Q: What surface does this 65-residue minibinder cover on its target, the endoribonuclease YbeY from Candidatus Moranbacteria?

Target: MQVIVEHIEETATPFSAAFLQDVAERTLSRVQGLFPEEARTCELSAIAVSEEKIRELNGEYRGKDAVTDILSFAEYADAEALKESAESQIVLGELFYCPSFILMAAQEDGISQEHEMAYIFSHGILHLLGYDHTDEMFALQDSVTEEVVRDSLEKKKTV

Starting binder: QVPPNAVEVDGRRLFRRLLAIIARADLSPEQRERLLRRVRRRLAAGEDLYVYNDRDDPAYLARRQ

The two are predicted to dock like this:
């Protein structure tokens, strides 16, 4: 199954399309069994937005007048709906993310921006698949995050 | 069944917002056309969406400590 991340920069972001694609591929490769047999492609949109914009979205859809890191808009109600869809071209939904908030959170936690973004983005993708906050969900995103961070450090050695 | 941390919403307002975002974004003409076509189809179907914000969830916040 081919993974397609449509990256849309409504605001400037340090996270490249290639980085987000890589995180999505690592995440979805761990959970291919959730997809119907017919699935050929899996698409999601990642939209970089300002603090003001994500605050508006959080207020409109969650009733919270606050900035946040990411909002996940899932197409499917849960994993059963995804599996039973029998679709060959899957659209998972949208992830609206706020780069400035993510950079600040990474700095506050003493981790790299790639680490924070991999954690947040993999988590958002798992929500699009119908995961909720369980030990399984956290184990999956921790595994993806660890792999991304390790491989990022290896690439820096070759520059 | 909708997960406890999700909010079910009418997707039509978000889809209209997406159309505007895609029309203004710095995209290739082919990518823009593809994305607009897909969003228009979803808007016409009247699909609901399931919205998550992790920082509203105590389990998520506790894990980040």
């Amino acid at each position: 199954m081919q993974v397609i991340v449509e990256h849309i920069e409504e605001t400037a972001t340090p996270f490249s399309a290639a980085f987000l694609q890589d995180v999505a591929e690592r995440t979805l490769s761990r959970v291919q069994g959730l997809f119907p047999e017919e699935a050929r492609t899996c698409e999601l949109s990642a939209i970089a937005v300002s603090e003001e914009k994500i605050r508006e979205l959080n207020g409109e859809y969650r009733g919270k007048d606050a900035v946040t890191d990411i909002l996940s808009f899932a197409e499917y109600a849960d994993a059963e709906a995804l599996k039973e869809s029998a679709e060959s071209q899957i659209v998972l939904g949208e992830l609206f993310y706020c780069p400035s908030f993510i950079l600040m959170a990474a700095q506050e936690d003493g981790i790299s921006q790639e680490h924070e973004m991999a954690y947040i983005f993999s988590h958002g993708i798992l929500h699009l698949l119908g995961y909720d906050h369980t030990d399984e969900m956290f184990a999956l995103q921790d595994s993806v995050t660890e792999e991304v961070v390790r491989d990022s450090l290896e690439k820096k050695k070759t520059v | 069944q909708v997960p406890p941390n999700a909010v079910e919403v009418d997707g039509r307002r978000l889809f209209r917002r997406l159309l505007a975002i895609i029309a203004r974004a710095d995209l290739s003409p082919e990518q823009r056309e593809r994305l607009l076509r897909r969003v228009r189809r979803r808007l016409a179907a009247g699909e609901d969406l399931y919205v998550y914000n992790d920082r509203d969830d105590p389990a998520y916040l506790a894990r980040r400590q």

A: It spreads over the target's strands and neighbouring helices, covering aromatic side chains, many acidic ones and a histidine cluster. Every structure and outcome here is computed, not measured.

Q: Does valine in place of Leu49 give the binder better affinity?

A: No, predicted affinity is about equal, so the starting binder remains the working design. Leucine, on its second strand, rests against the target's Phe73. Valine only grazes that ring, suggesting the contact is dispensable.

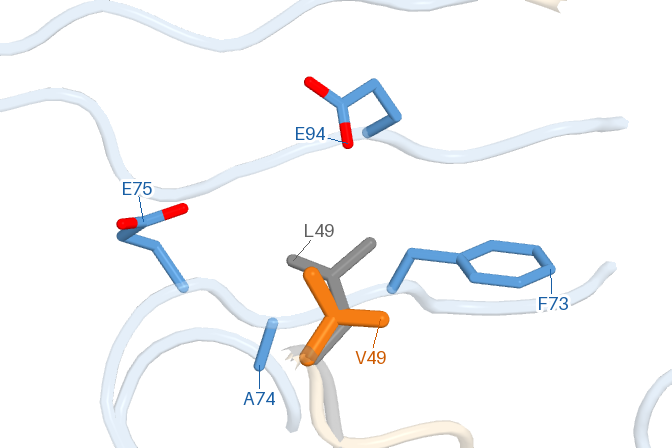
Valine (orange) in place of Leu49 (gray), with target residues including Phe73 and Ala74 in blue. The close-ups each come from a single predicted structure, whose polar contacts are dashed; a bond that most other predictions lack is treated as absent in the text.

Q: Isoleucine in place of Leu49 and methionine in place of Arg64: keep or toss?

A: Either; predicted binding is unaffected, and neither is adopted. Isoleucine also just brushes Phe73. On the binder's third helix, methionine trades salt bridges to the target's Asp109 and Glu116 for contact with its Tyr119.

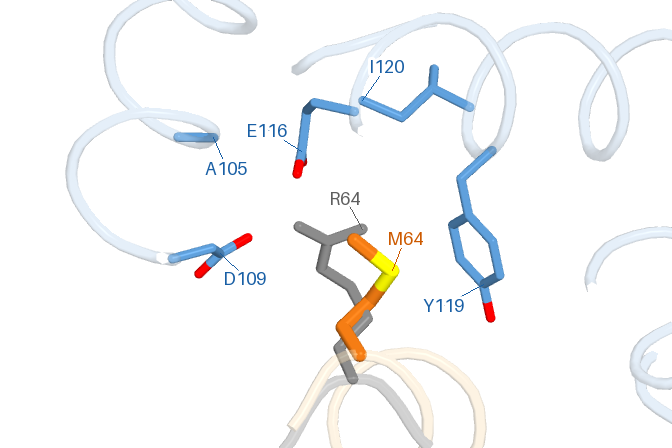
Methionine in place of Arg64, near target Asp109, Glu116 and Tyr119.

Q: With lysine in place of Glu47 and phenylalanine in place of Tyr60, how well does it bind?

A: About as well as before, by prediction, so the working design stands. The loop lysine turns a like-charge pairing with the target's Glu75 into a salt bridge. Phenylalanine, on the third helix, keeps tyrosine's neighbours and adds the target's Phe138. These apparent gains bring no net benefit.

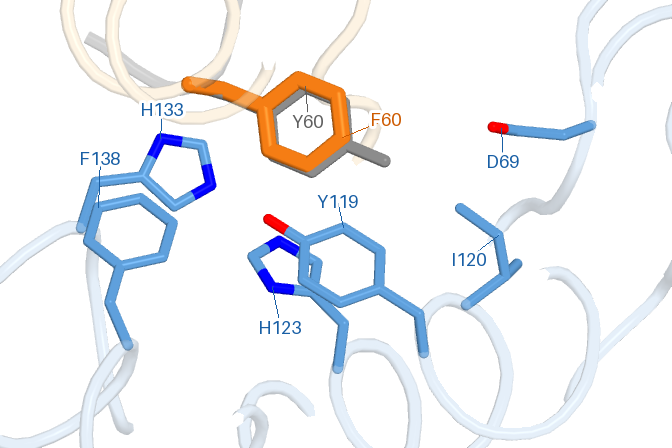
Phenylalanine in place of Tyr60, near target Tyr119, His123, His133 and Phe138.

Q: Would arginine in place of Ile21 help or hurt?

A: It is predicted to hurt badly and is dropped. Isoleucine, on the first helix, lies against the target's Glu10. Arginine forms a salt bridge there and reaches the target's Phe96, but also approaches its Lys53. Repulsion and the cost of partly burying a charge may outweigh the bridge.

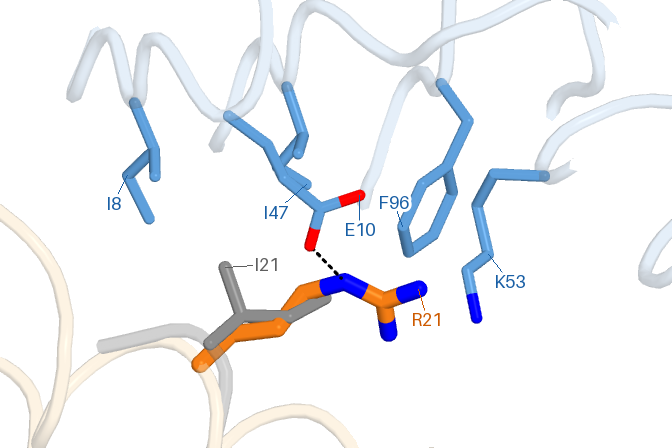
Arginine in place of Ile21, near target Glu10, Lys53 and Phe96.

Q: Does histidine in place of Arg63 improve affinity?

A: Yes, predicted affinity is better, and it joins the working design. This third-helix arginine touches the target's Phe138 and forms a salt bridge with its Asp142. Histidine keeps Phe138, hydrogen-bonds to Asp142, and adds packing and a hydrogen bond with the target's Tyr119. A compact polar ring seems to suit these aromatic surroundings.

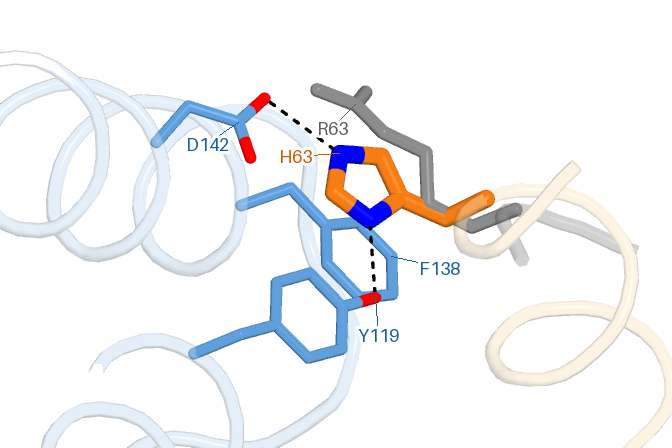
Histidine in place of Arg63, near target Tyr119, Phe138 and Asp142.

Q: Threonine in place of Tyr52 and phenylalanine in place of His63: keep or toss?

A: Toss; modelled binding worsens. Threonine preserves the second strand's backbone pairing with the target's Ser72 but loses tyrosine's packing against it. Phenylalanine keeps histidine's neighbours without its hydrogen bonds. Either loss could be responsible.

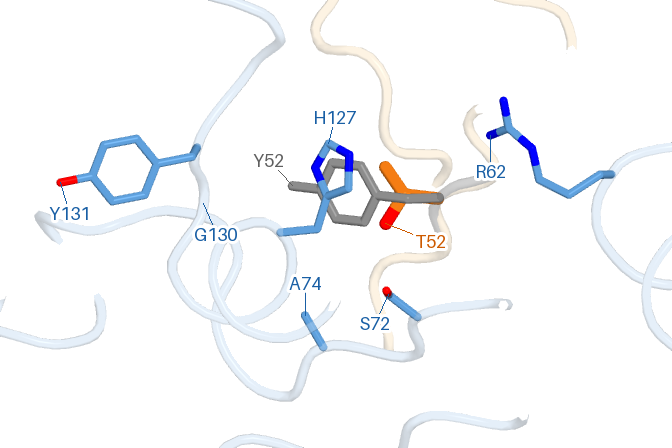
Threonine in place of Tyr52, near target Ser72 and His127.

Q: With phenylalanine in place of Leu49, how well does it bind?

A: Less well, the prediction says, so leucine stays. The ring reaches beyond the target's Phe73 to its Ala74 and Glu94. Since valine and isoleucine appear tolerated, the trouble may be aromatic bulk beside an acidic group.

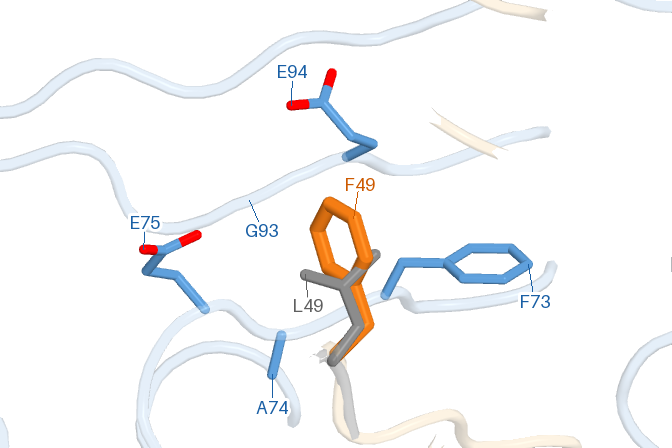
Phenylalanine in place of Leu49, near target Phe73, Ala74 and Glu94.

Q: Would glutamine in place of Arg38 help or hurt?

A: It is expected to help and is carried forward. On the second helix, a salt bridge to the target's Glu43 becomes a hydrogen bond, while contact with its Val91 persists. The benefit may arise elsewhere: binder Arg24 gains a salt bridge to target Glu10, and binder Leu35 meets target Ile8.

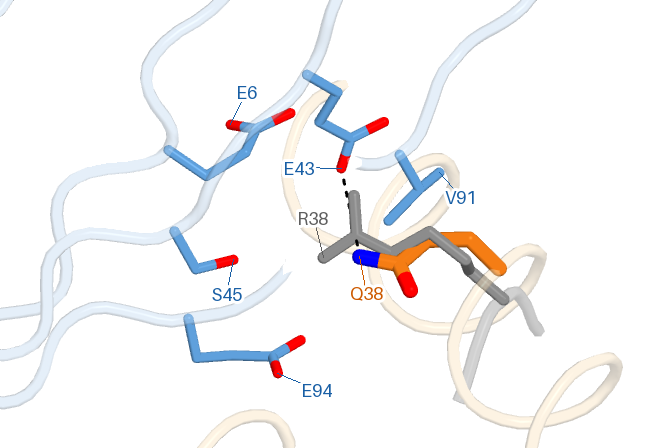
Glutamine in place of Arg38, near target Glu43 and Val91.

Q: Do tyrosine in place of Leu14 and glutamate in place of Arg17 improve affinity?

A: No, computed affinity is about equal, and both first-helix changes are left out. Tyrosine keeps leucine's aromatic neighbours and hydrogen-bonds to the target's Glu94, but loses a backbone bond to its Tyr61. Glutamate reverses arginine's situation, attracting the target's Lys53 while facing its like-charged Glu60.

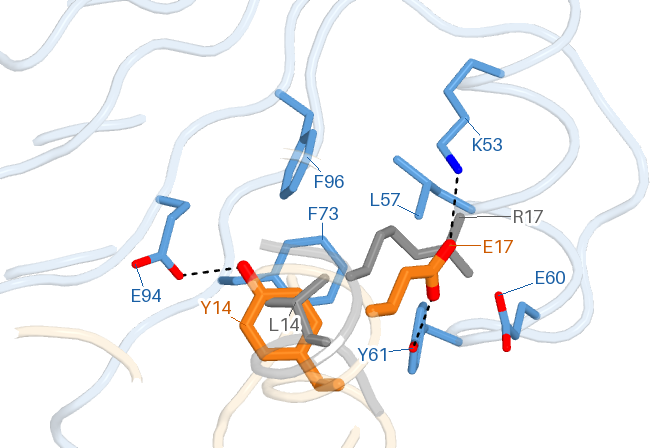
Tyrosine in place of Leu14 and glutamate in place of Arg17, near target Lys53, Glu60, Tyr61 and Glu94.

Q: Isoleucine in place of Ala6 and leucine in place of Gln31: keep or toss?

A: Toss; predicted binding worsens. Loop position 6 hardly meets the target either way, while leucine forfeits the second-helix glutamine's hydrogen bond to the target's Glu6. The binder's N-terminus also loses contacts, and this step cannot separate the causes.

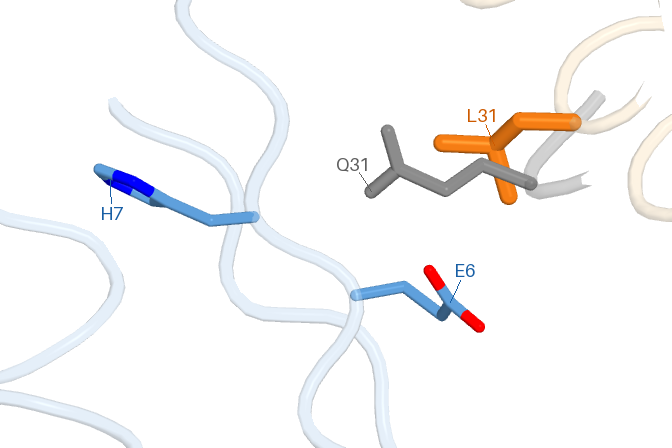
Leucine in place of Gln31, near target Glu6 and His7.

Q: With only tyrosine in place of Leu14, how well does it bind?

A: About as well as before in the model, so leucine remains. Both fit against the target's Tyr61, Phe73 and Phe96. Tyrosine's new bond to target Glu94 may be offset by backbone bonds lost here and at binder Asn5.

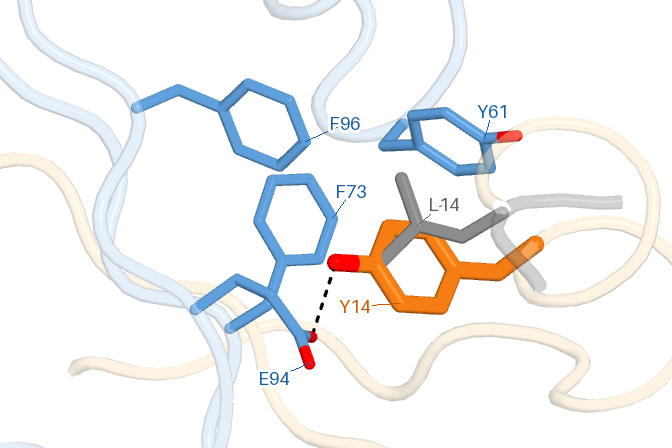
Tyrosine in place of Leu14, near target Tyr61, Phe73, Glu94 and Phe96.

Q: Would serine in place of Asn5 and proline in place of Asp54 help or hurt?

A: They help predicted binding, and both loop changes enter the working design. Serine keeps asparagine's hydrogen bonds to the target's Arg62 and Asp132. Proline gives up hydrogen bonds to the target's His123, His127 and His133, and nestles against its Ile70 and His123. It may stiffen the loop or avoid burying a charge, but neither change can be credited alone.

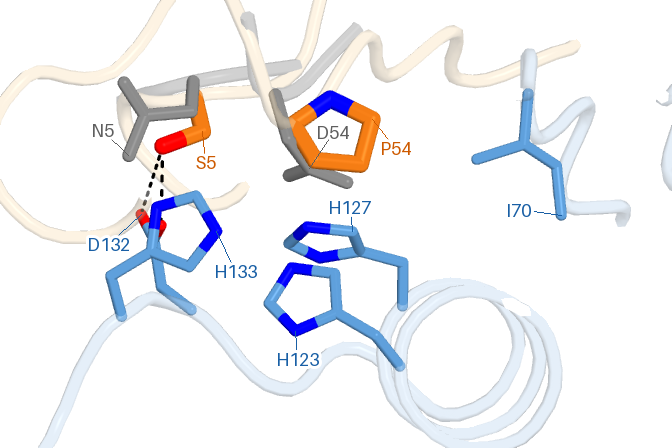
Proline in place of Asp54 and serine in place of Asn5, near target Ile70, His123 and Asp132.

Q: Does phenylalanine in place of Leu18 improve affinity?

A: No, expected affinity is about equal, and leucine stays. From the first helix, leucine touches the target's Glu94, and the ring adds its Ile8, Ser45 and Ile47. The contacts don't explain why this brings no gain.

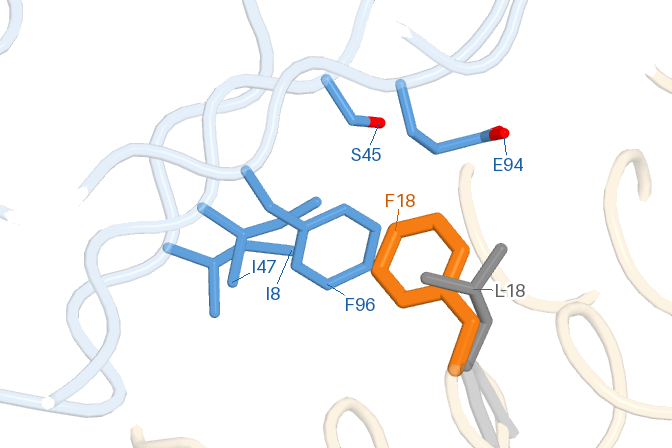
Phenylalanine in place of Leu18, near target Ile8, Ser45, Ile47 and Glu94.

Q: Glycine in place of Leu14: keep or toss?

A: Toss; computed binding worsens greatly. The backbone bond to the target's Tyr61 survives, but the side chain that fits against its Tyr61, Phe73 and Phe96 is gone. As tyrosine is tolerated, hydrophobic bulk probably matters here, and glycine may also weaken the helix.

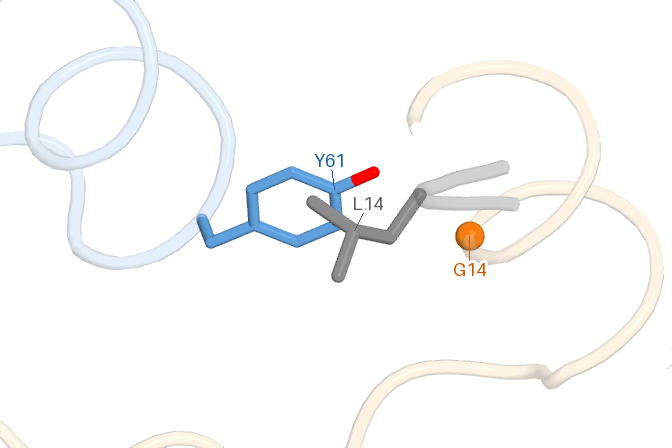
Glycine in place of Leu14 near target Tyr61, with the old binder laid onto the new pose.

Q: With arginine in place of Glu47, how well does it bind?

A: Predicted binding is much as before, so the change is not taken up. Arginine replaces a like-charge pairing with a salt bridge to the target's Glu75 and a hydrogen bond to its backbone. As with lysine, the pairing seems worth little, perhaps because water competes.

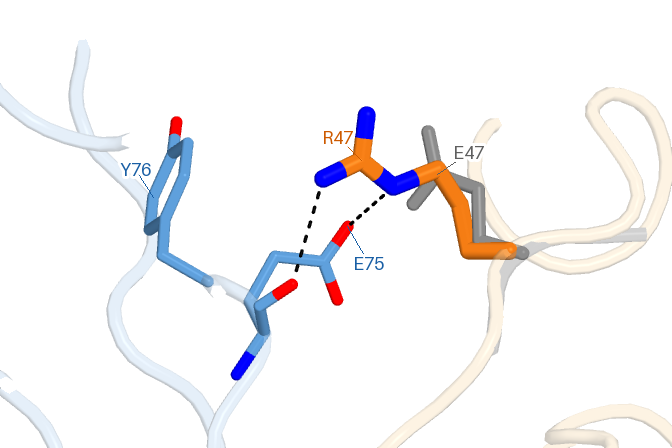
Arginine in place of Glu47, near target Glu75 and Tyr76.

Q: Would arginine in place of Glu47 with leucine in place of Asn53 help or hurt?

A: Neither, really, by prediction, and the working design stands. Arginine again pairs with target Glu75. Leucine loses the loop asparagine's hydrogen bonds to the target's Asn58 and Thr68 but packs more widely, reaching its Lys64, which may compensate.

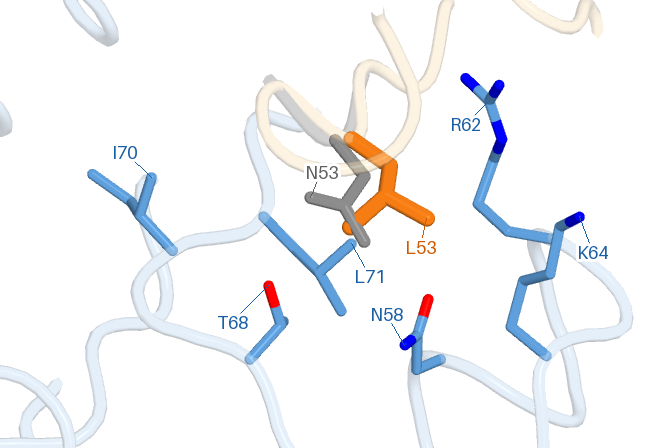
Leucine in place of Asn53, near target Asn58, Lys64 and Thr68.

Q: Does isoleucine in place of Arg13 improve affinity?

A: No, modelled affinity is about equal, so arginine stays. Its salt bridge from the first helix to the target's Glu60 disappears, and isoleucine only skims the surface. That bridge appears expendable.

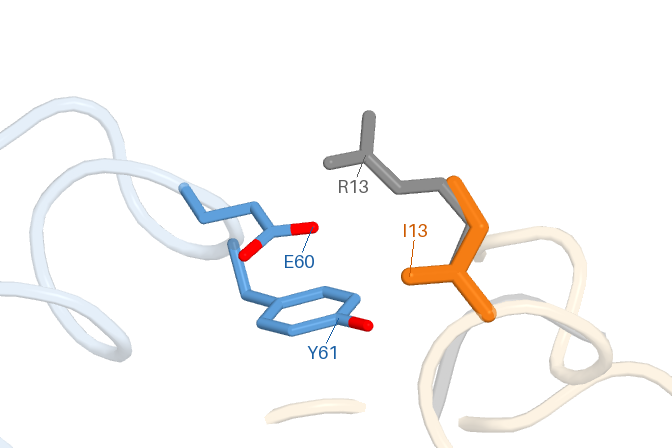
Isoleucine in place of Arg13, near target Glu60 and Tyr61.

Q: Which design comes out best?

A: The working design with Ser5, Gln38, Pro54 and His63, which is predicted to bind far better than the starting binder.

Final binder: QVPPSAVEVDGRRLFRRLLAIIARADLSPEQRERLLRQVRRRLAAGEDLYVYNPRDDPAYLAHRQ

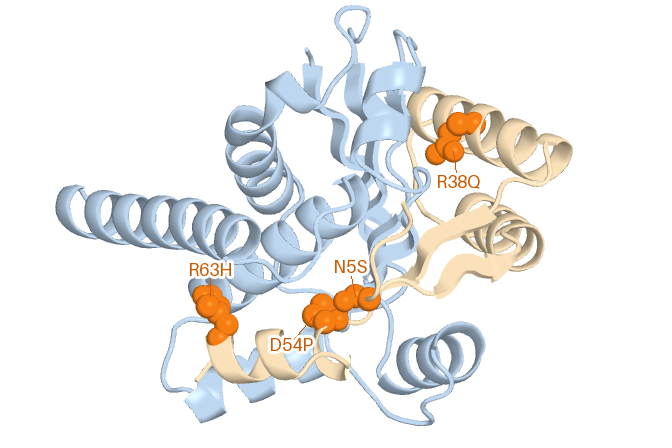
The final complex, with the target pale blue, the binder pale orange and the changed side chains as orange spheres.

Q: What does this target want from a binder?

A: The predictions favor a substantial hydrophobic side chain at binder position 14, against the target's Tyr61, Phe73 and Phe96, along with isoleucine at 21 and an aliphatic residue at 49. In the final design, binder Tyr50 and Tyr52 still pair backbones with target Ala74 and Ser72. The predictions also favor hydrogen-bonding residues over arginine at two sites: histidine at 63, facing target Tyr119 and Asp142, and glutamine at 38, facing target Glu43. Serine at 5 and proline at 54 are favored as a pair.

On the binder, they argue most strongly against glycine at 14 and arginine at 21. Phenylalanine at 49 also fares worse, as do threonine at 52 paired with phenylalanine at 63, and isoleucine at 6 paired with leucine at 31. An extra salt bridge or a larger contact patch is not in itself enough to improve predicted binding.